Student: The target is a STAS/SEC14 domain-containing protein from Pseudodesulfovibrio indicus, possibly just one domain of it: MSVSYSIDNMGDHLCVTVQGVISKKDDALEFGISFRQKAEELGLKRILIDCRQARIELSYFESVQLAKHIESSGFIFQGNRIAHLIAPEQVRLFADYKTPAANRGFFFEFFTDQDKALAWLLKD

The starting minibinder has 93 residues: VKVKDLKLDDAEFLKLTHKDQLEMLQQFGEKAPLVIKKAAEYLDEDDAEEFFNRQKEMILNGEFDPKNVDDRKDLKSLAKIYQEVEKEEKANQ

Here is the predicted structure of the unmutated complex.
């Protein structure tokens, strides 16, 4: 795995800070399952993924396959709310992913502003 | 350029001009129902149609960037699917 991350329990959400490059669908899948499993272990349903120091190089085709594979893993139905903090150059990737993710029941949003991400993530 | 003969590697795809892209799109369009059906084996039916239309719009709007690794991956995926369709059609002749 060419990506590294740290996980912090903030009490009301899980904070995952990501560094490195994700250029393979399988690495993205392993990461996606890993932080969802950790959130479940801690009883947290709100997750902030800080990817501002990471680069995700997945095509649209790969992103659709990723969404399909995460759905088949059985973790998308747990009512998780996920906010992604991203670098501005990653906006198209995350916008492309929203549709296949929404079709599979993923409740997530992306932001370039941390305050907006937290406001969205922690609202009732 | 002929999609059926295209090598699916970065060196080849980095060289694609807009004219090449339009020629590829014409070939994809000639077999669109079969290409979409084949893509659905990888993506599901609705996603396959959306993928095809997305690639079409990117090329028509001049948004496909040969220097972007993700754009190349997507066009390579569509080209591979087209080649599979061509192979299957030849086998049925």
């Amino acid at each position: 795995m060419s990506v590294s991350y740290s996980i912090d329990n903030m009490g009301d959400h899980l904070c995952v800070t990501v560094q490195g490059v994700i250029s393979k669908k399988d690495d993205a899948l392993e990461f996606g399952i890993s932080f969802r499993q950790k959130a479940e272990e801690l009883g947290l349903k709100r997750i902030l993924i800080d990817c501002r120091q990471a680069r995700i190089e997945l095509s649209y085709f790969e992103s659709v396959q990723l969404a399909k594979h995460i759905e088949s893993s059985g973790f998308i139905f747990q009512g998780n709310r996920i906010a992604h903090l991203i670098a501005p150059e990653q906006v198209r990737l995350f916008a492309d992913y929203k549709t296949p993710a929404a079709n599979r029941g993923f409740f997530f949003e992306f932001f370039t502003d941390q305050d907006k991400a937290l406001a969205w993530l922690l609202k009732d | 350029v002929k999609v059926k003969d295209l090598k699916l590697d970065d060196a080849e795809f980095l060289k694609l001009t807009h004219k090449d892209q339009l020629e590829m799109l014409q070939q994809f369009g000639e077999k669109a129902p079969l290409v979409i059906k084949k893509a659905a084996e990888y993506l599901d039916e609705d996603d396959a149609e959306e993928f095809f239309n997305r690639q079409k719009e990117m090329i028509l709007n001049g948004e496909f960037d040969p220097k972007n690794v993700d754009d190349r991956k997507d066009l390579k995926s569509l080209a591979k699917i087209y080649q599979e369709v061509e192979k299957e059609e030849k086998a049925n002749q």

Where do they meet?

Tutor: The site includes the target's loop from Ile56 to Ser59 and the helical residues that follow, notably Tyr60, Phe61, Glu62, Val64 and Lys68, with Ser23, Arg92, Asp96 and Arg104 also involved. The binder faces it with helices 2, 3 and 4. All structures and binding verdicts here come from modeling, not measurement. Each mutant of the binder is compared with the incumbent, the best design so far.

Student: What happens with p.Glu50Arg/p.Phe51Tyr/p.Asp74Ser? Glu50 grazes target Tyr60 and Thr99, and Phe51 rests against Tyr60 and Phe61. Asp74 hydrogen-bonds to target Ser59 and the backbone of Tyr60 and Phe61.

Tutor: Predicted binding is greatly reduced, and the model finds no reliable docking. Aspartate suits the exposed backbone NH groups at the start of a helix, so serine may be too short and lack the needed charge. Any of the three mutations could contribute, though.

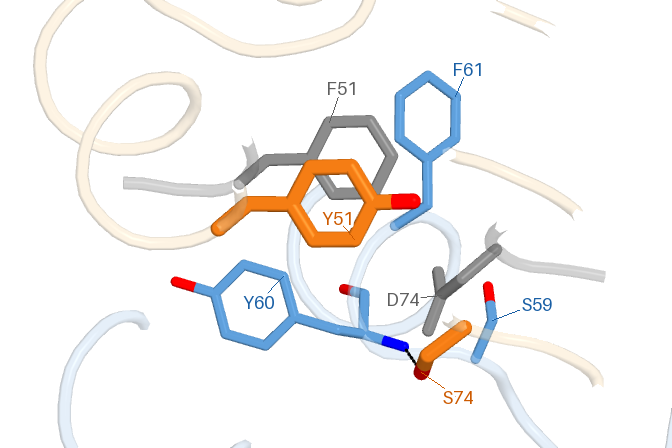
Binder p.Asp74Ser and p.Phe51Tyr beside target Ser59, Tyr60 and Phe61, with old side chains gray, new ones orange and target residues blue. Only one of the repeated predictions is pictured each time, with dashes for its possible hydrogen bonds; some don't hold up in repeat predictions, and the text doesn't count them.

Student: And p.Asp47Lys/p.Arg54Phe/p.Asp71Glu? These residues form salt bridges with target Arg104, Asp96 and Arg92, respectively. Asp47 also touches Val64, and Arg54 touches Tyr60.

Tutor: The calculation disfavors it. Lys47 only brushes target Tyr60, Phe54 lies against Tyr97, and Glu71 has no lasting partner. Losing those charge pairs is the likely cost.

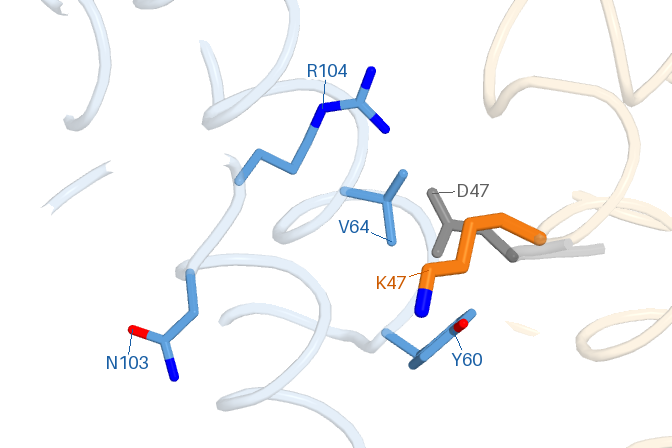
Binder p.Asp47Lys with target Tyr60, Val64, Asn103 and Arg104.

Student: Consider p.Tyr42Trp/p.Asp44Gln/p.Asp74Met. Tyr42 leans on target Phe61, Asp44 pairs with Lys68 and Arg104, and Asp74 bonds to Ser59 and the adjoining backbone.

Tutor: It scores far below the incumbent, with no trustworthy pose. Methionine cannot reproduce aspartate's hydrogen bonding, though the bulkier tryptophan and uncharged glutamine may also matter.

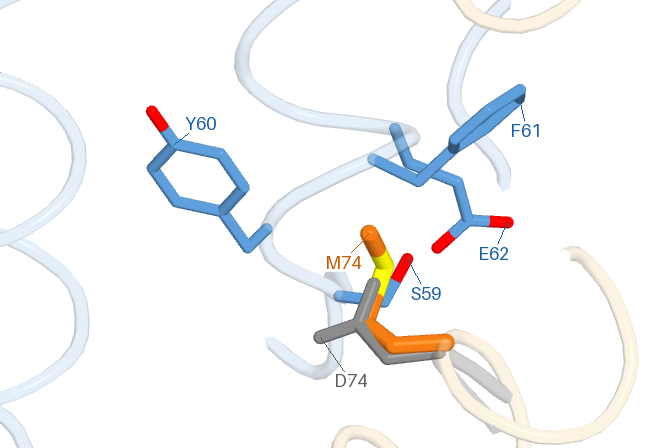
Binder p.Asp74Met, overlaid on the earlier pose, with target Ser59 through Glu62.

Student: How about p.Glu50Ile/p.Asn61Ser/p.Pro66Val? Only Glu50 reaches the target, faintly, at Tyr60 and Thr99.

Tutor: This is a better predicted binder, and all three mutations carry forward. Ile50 still just grazes target Tyr60, and the other two make no steady contact. Elsewhere, binder Glu63 gains a salt bridge with target Arg92. The loop holding Glu63 may have shifted, but no single mutation can be credited.

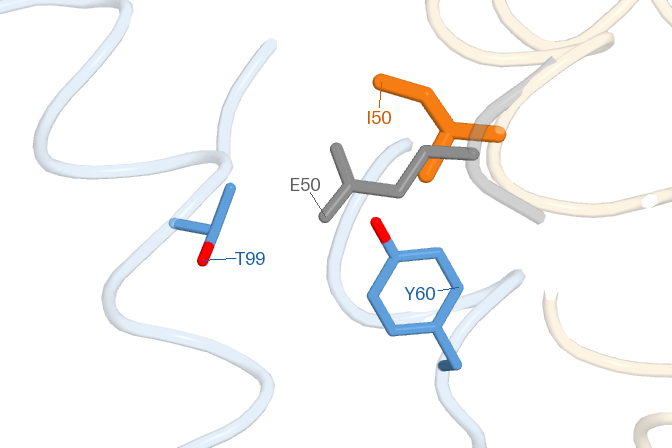
Binder p.Glu50Ile with target Tyr60 and Thr99.

Student: What does p.Lys73Ile do? Lys73 hydrogen-bonds to the backbone of target Ser23 and Glu57, lies along Ser59, and forms a salt bridge with Glu62.

Tutor: It is strongly disfavored by the calculation, and no dependable complex emerges. This mutation stands alone, so the loss belongs to position 73. Lysine's long chain presumably delivers a positive charge to a cluster of oxygens, which short, nonpolar isoleucine cannot satisfy.

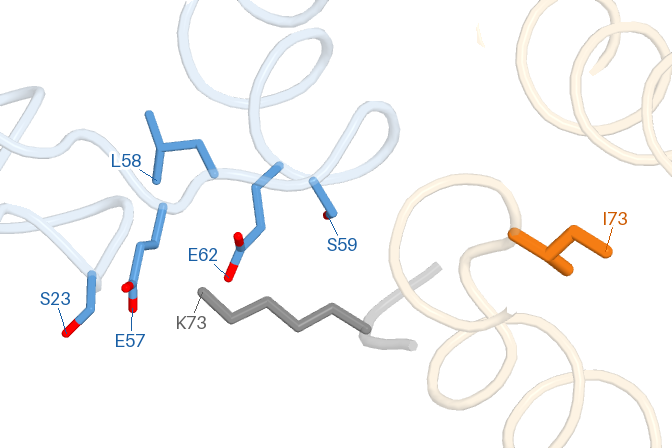
Binder p.Lys73Ile, overlaid on the earlier pose, with target Ser23, Glu57, Ser59 and Glu62.

Student: Take p.Asp44Glu/p.Val69Gly/p.Asp74Ser. Asp44 now pairs with target Lys68, Val69 touches Glu57, and Asp74 holds Ser59 and the backbone of Tyr60 and Phe61.

Tutor: Predicted binding is sharply reduced, and the pose is uncertain. Ser74 recurs with different companions, which adds to the suspicion that the aspartate matters. Glycine could also loosen the binder's helix 4.

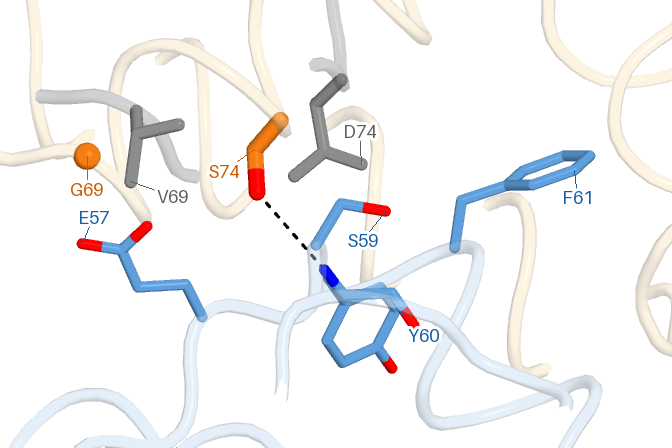
Binder p.Asp74Ser and p.Val69Gly with target Glu57, Ser59, Tyr60 and Phe61.

Student: What about p.Asp70Glu? Asp70 sits against target Glu57 and Leu58 and hydrogen-bonds to the Leu58 backbone.

Tutor: Predicted binding is improved, so Glu70 joins the incumbent. It loses that hydrogen bond but keeps both neighbors and reaches target Leu93. Binder Leu43 also gains a backbone hydrogen bond to target Lys68, while binder Asp44 stops packing there. The extra methylene may fit along the target's loop better, and glutamate generally suits helices better than aspartate.

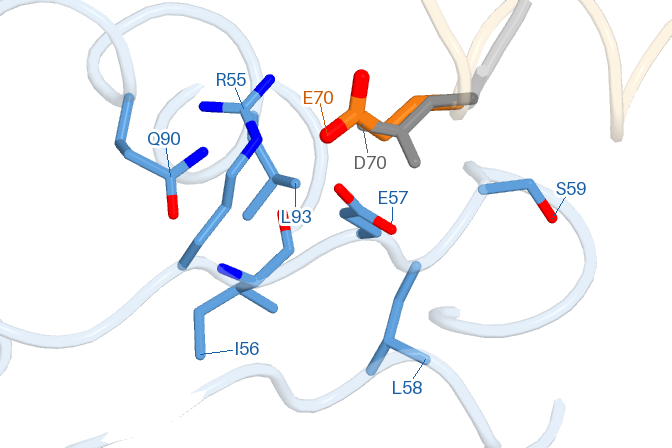
Binder p.Asp70Glu with target Glu57, Leu58, Ser59 and Leu93.

Student: And p.Lys19Glu/p.Met24Ile/p.Ala48Gly? None of those residues has a steady contact with the target.

Tutor: The mutant scores above the incumbent and replaces it, with all three mutations kept. The new residues make no steady contact either, so the interface doesn't explain the gain. An effect on the binder's own helix packing is possible.

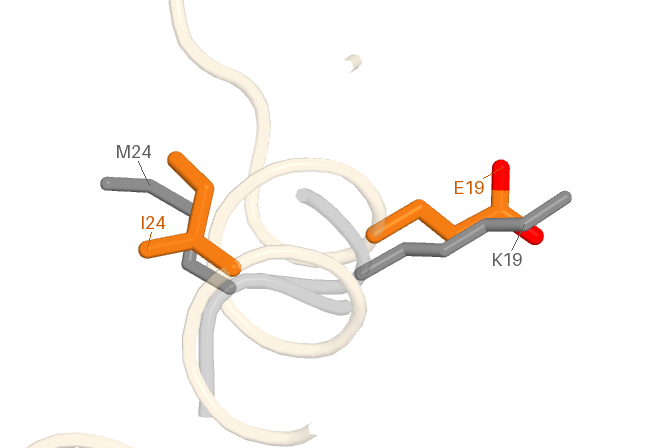
Binder p.Lys19Glu and p.Met24Ile, with no target residue near enough to draw.

Student: What comes of p.Arg54Gln? Arg54 lies on target Tyr60 and pairs with Asp96, but also sits near the like-charged Arg92.

Tutor: It is a poorer predicted binder. Gln54 keeps target Tyr60 and hydrogen-bonds to Asp96, but the salt bridge is gone, as is the one between binder Glu63 and target Arg92. Those pairs seem to outweigh any relief from repulsion.

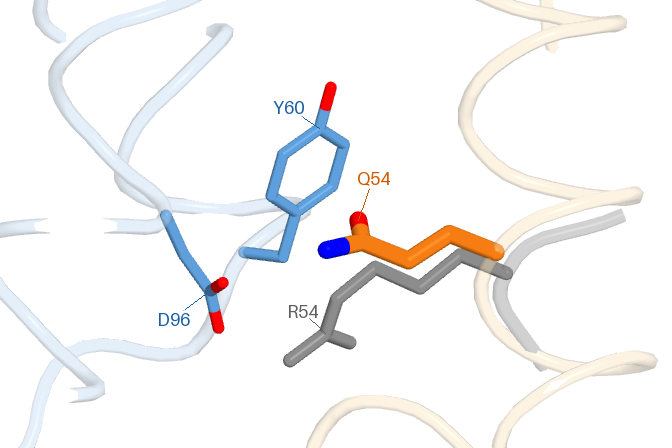
Binder p.Arg54Gln with target Tyr60 and Asp96.

Student: Now p.Ile50Met/p.Glu70Phe/p.Asp74Ser. Ile50 skims target Tyr60, Glu70 currently runs along Glu57, Leu58 and Ser59, and Asp74 bonds to the start of the target helix.

Tutor: The calculation heavily disfavors it and cannot place the binder with confidence. Losing Asp74 is again a plausible cause, and a rigid ring at position 70 might crowd the target's loop.

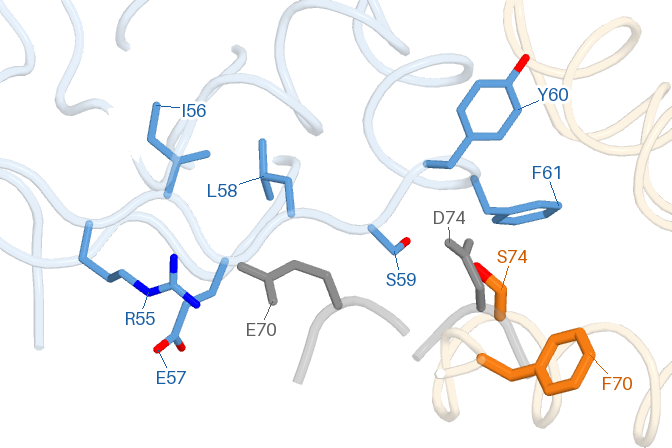
Binder p.Glu70Phe and p.Asp74Ser, overlaid on the earlier pose, with target Glu57 through Phe61.

Student: Does p.His18Arg change anything? His18, in helix 2, has no regular partner on the target.

Tutor: Predicted binding is essentially unchanged, and the incumbent keeps His18. Arginine finds no partner either, which probably explains the indifference.

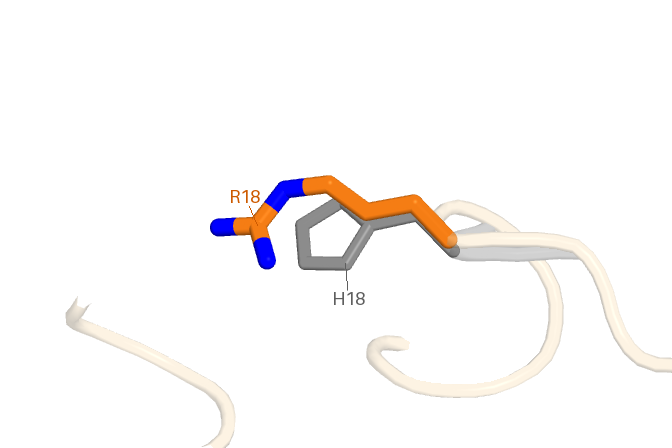
Binder p.His18Arg, with no target residue within drawing range.

Student: How does p.Ser77Trp fare? Ser77 nestles against target Phe61.

Tutor: It scores below the incumbent. Trp77 still touches target Phe61 but finds nothing new. Binder Tyr42, Leu43, Phe51 and Ile81 already surround that ring, so there may be little room for an indole.

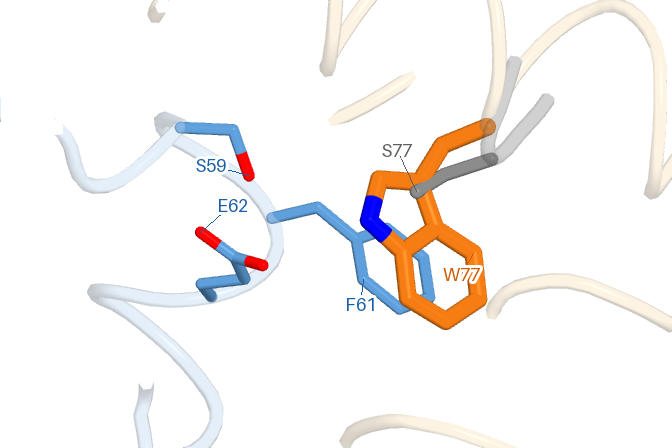
Binder p.Ser77Trp with target Ser59, Phe61 and Glu62.

Student: Then p.Ile24Met/p.Ile50Glu/p.Glu70Asn? Ile24 is off the interface, Ile50 grazes target Tyr60, and Glu70 covers Glu57 through Ser59.

Tutor: That is a much poorer predicted binder. Asn70 keeps target Glu57 and Leu58 but loses Ser59, while Met24 and Glu50 contact the target much as their predecessors do. So small a shift hardly explains the drop. Position 70 loses length and charge, but the two reversions may share the blame.

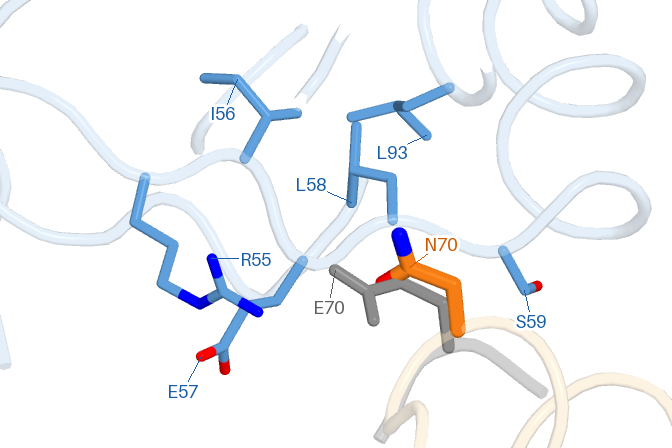
Binder p.Glu70Asn with target Glu57, Leu58, Ser59 and Leu93.

Student: What of p.Tyr42Gln/p.Phe51Gln/p.Asp74Val? Both aromatics press on target Phe61, Phe51 also meets Tyr60, and Asp74 bonds to Ser59 and the backbone beyond it.

Tutor: Predicted binding is drastically reduced, with no credible docked structure. The mutant puts polar groups against the target's rings and a nonpolar group against its backbone NH groups. Either mismatch might suffice.

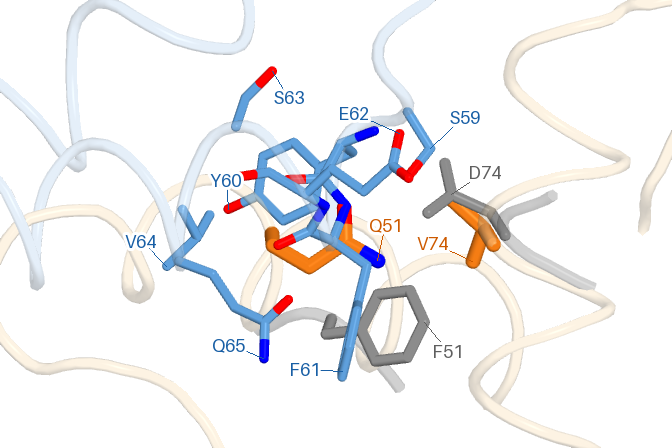
Binder p.Asp74Val and p.Phe51Gln, overlaid on the earlier pose, with target Ser59, Tyr60, Phe61 and Val64.

Student: Suppose the chemistry stays similar, as in p.Phe51Tyr/p.Arg54Lys/p.Asp74Asn. Phe51 touches target Tyr60 and Phe61, Arg54 engages Tyr60 and Asp96, and Asp74 bonds to Ser59, Tyr60 and Phe61.

Tutor: It scores well below the incumbent. Tyr51 keeps both target rings, and Lys54 keeps Asp96 but leaves Tyr60. Asn74 retains the backbone bond to target Tyr60 while losing the bonds to Ser59 and Phe61. Binder Asp47 also lets go of target Val64 and Arg104. I infer that position 74 needs a full carboxylate, since an amide swaps one accepting oxygen for a donor, but the mutations are not separated.

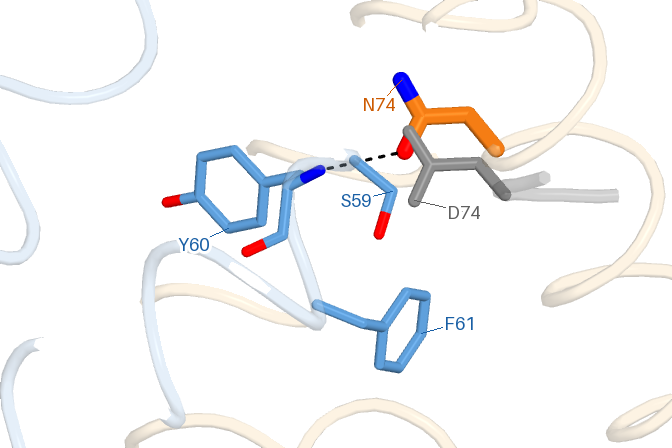
Binder p.Asp74Asn with target Ser59, Tyr60 and Phe61.

Student: And p.Glu19Lys/p.Gly48Ala/p.Glu70Arg? The first two sit off the interface, and Glu70 follows target Glu57, Leu58 and Ser59.

Tutor: This one is disfavored by the calculation. Arg70 keeps those contacts and adds target Leu93, but brings positive charge near Arg92. Repulsion may contribute, as may undoing two mutations from an earlier gain, though neither restored residue reaches the target.

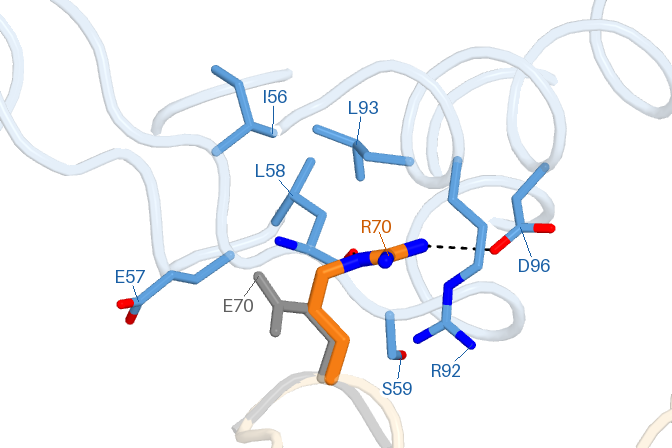
Binder p.Glu70Arg with target Glu57, Leu58, Ser59, Arg92 and Leu93.

Student: What follows from p.Asp47Tyr/p.Met58Val/p.Glu63Gln? Asp47 touches target Val64 and pairs with Arg104. Met58 brushes target Arg92, with which Glu63 forms a salt bridge.

Tutor: Predicted binding is reduced. Tyr47 packs against target Val64 and Pro100 and hydrogen-bonds to Asn103, Val58 loses contact, and Gln63 only grazes Arg92. The new contacts apparently fail to make up for the lost acid–arginine pairs.

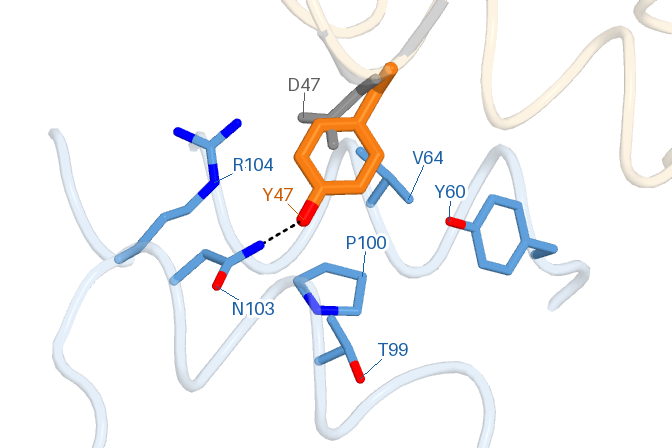
Binder p.Asp47Tyr with target Val64, Pro100, Asn103 and Arg104.

Student: What about p.Leu43Gln? Leu43 sits against target Phe61 and Val64.

Tutor: The mutant scores far below the incumbent. Gln43 keeps both neighbors and even hydrogen-bonds to the backbone of target Phe61, while binder Glu70 reaches target Leu93. Burying an amide against this hydrophobic patch probably costs more than the bond repays.

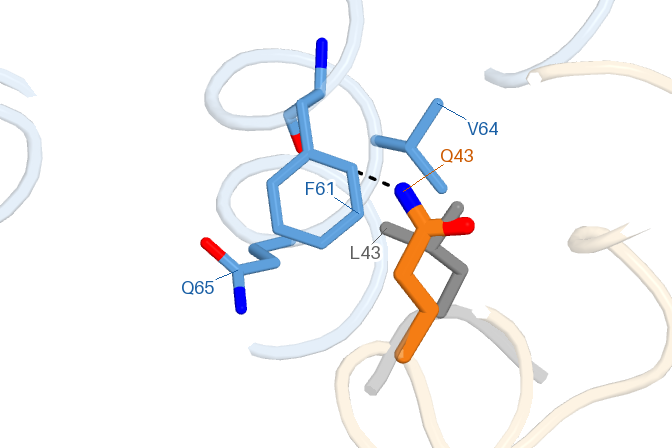
Binder p.Leu43Gln with target Phe61, Val64 and Gln65.

Student: Which design is best overall?

Tutor: The one carrying p.Lys19Glu/p.Met24Ile/p.Ala48Gly/p.Glu50Ile/p.Asn61Ser/p.Pro66Val/p.Asp70Glu. It is a far better predicted binder than the starting design, and its interface is modeled with confidence. Its sequence is: VKVKDLKLDDAEFLKLTHEDQLEILQQFGEKAPLVIKKAAEYLDEDDGEIFFNRQKEMILSGEFDVKNVEDRKDLKSLAKIYQEVEKEEKANQ

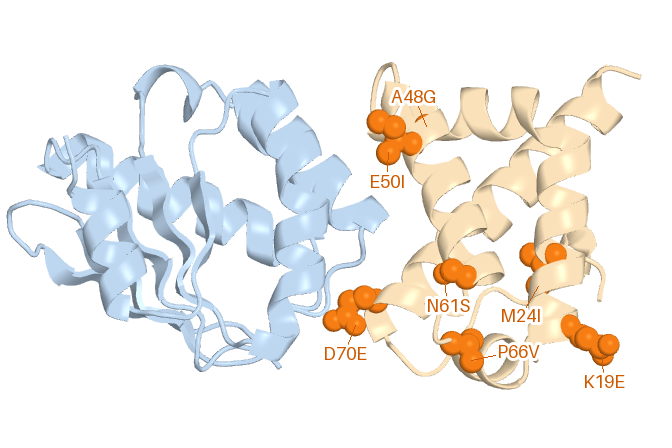
The whole final complex, with the target pale blue, the binder pale orange and side chains that differ from the start as orange spheres.

Student: So what does this target want from a binder?

Tutor: The predictions favor a polar grip where the target's loop turns into a helix. Binder Lys73 supplies a long, positive side chain for target Glu62 and nearby backbone oxygens. Binder Asp74 supplies a carboxylate for target Ser59 and the backbone of Tyr60 and Phe61. Every mutant replacing it fares far worse in the calculation, though always alongside other mutations. At binder position 70, glutamate is preferred to aspartate.

Around target Tyr60, Phe61 and Val64, the favored designs keep a hydrophobic cover of binder Tyr42, Leu43, Phe51 and Ile81, with a small residue at 77. At the edges they match charges: binder Asp47 to target Arg104, binder Arg54 to target Asp96, and binder Glu63 and Asp71 to target Arg92.

The predictions argue against a polar replacement for binder Leu43, bulk at 77, and neutralizing the charges of Arg54, Lys73 or Asp74. A new contact alone is no assurance of better predicted binding.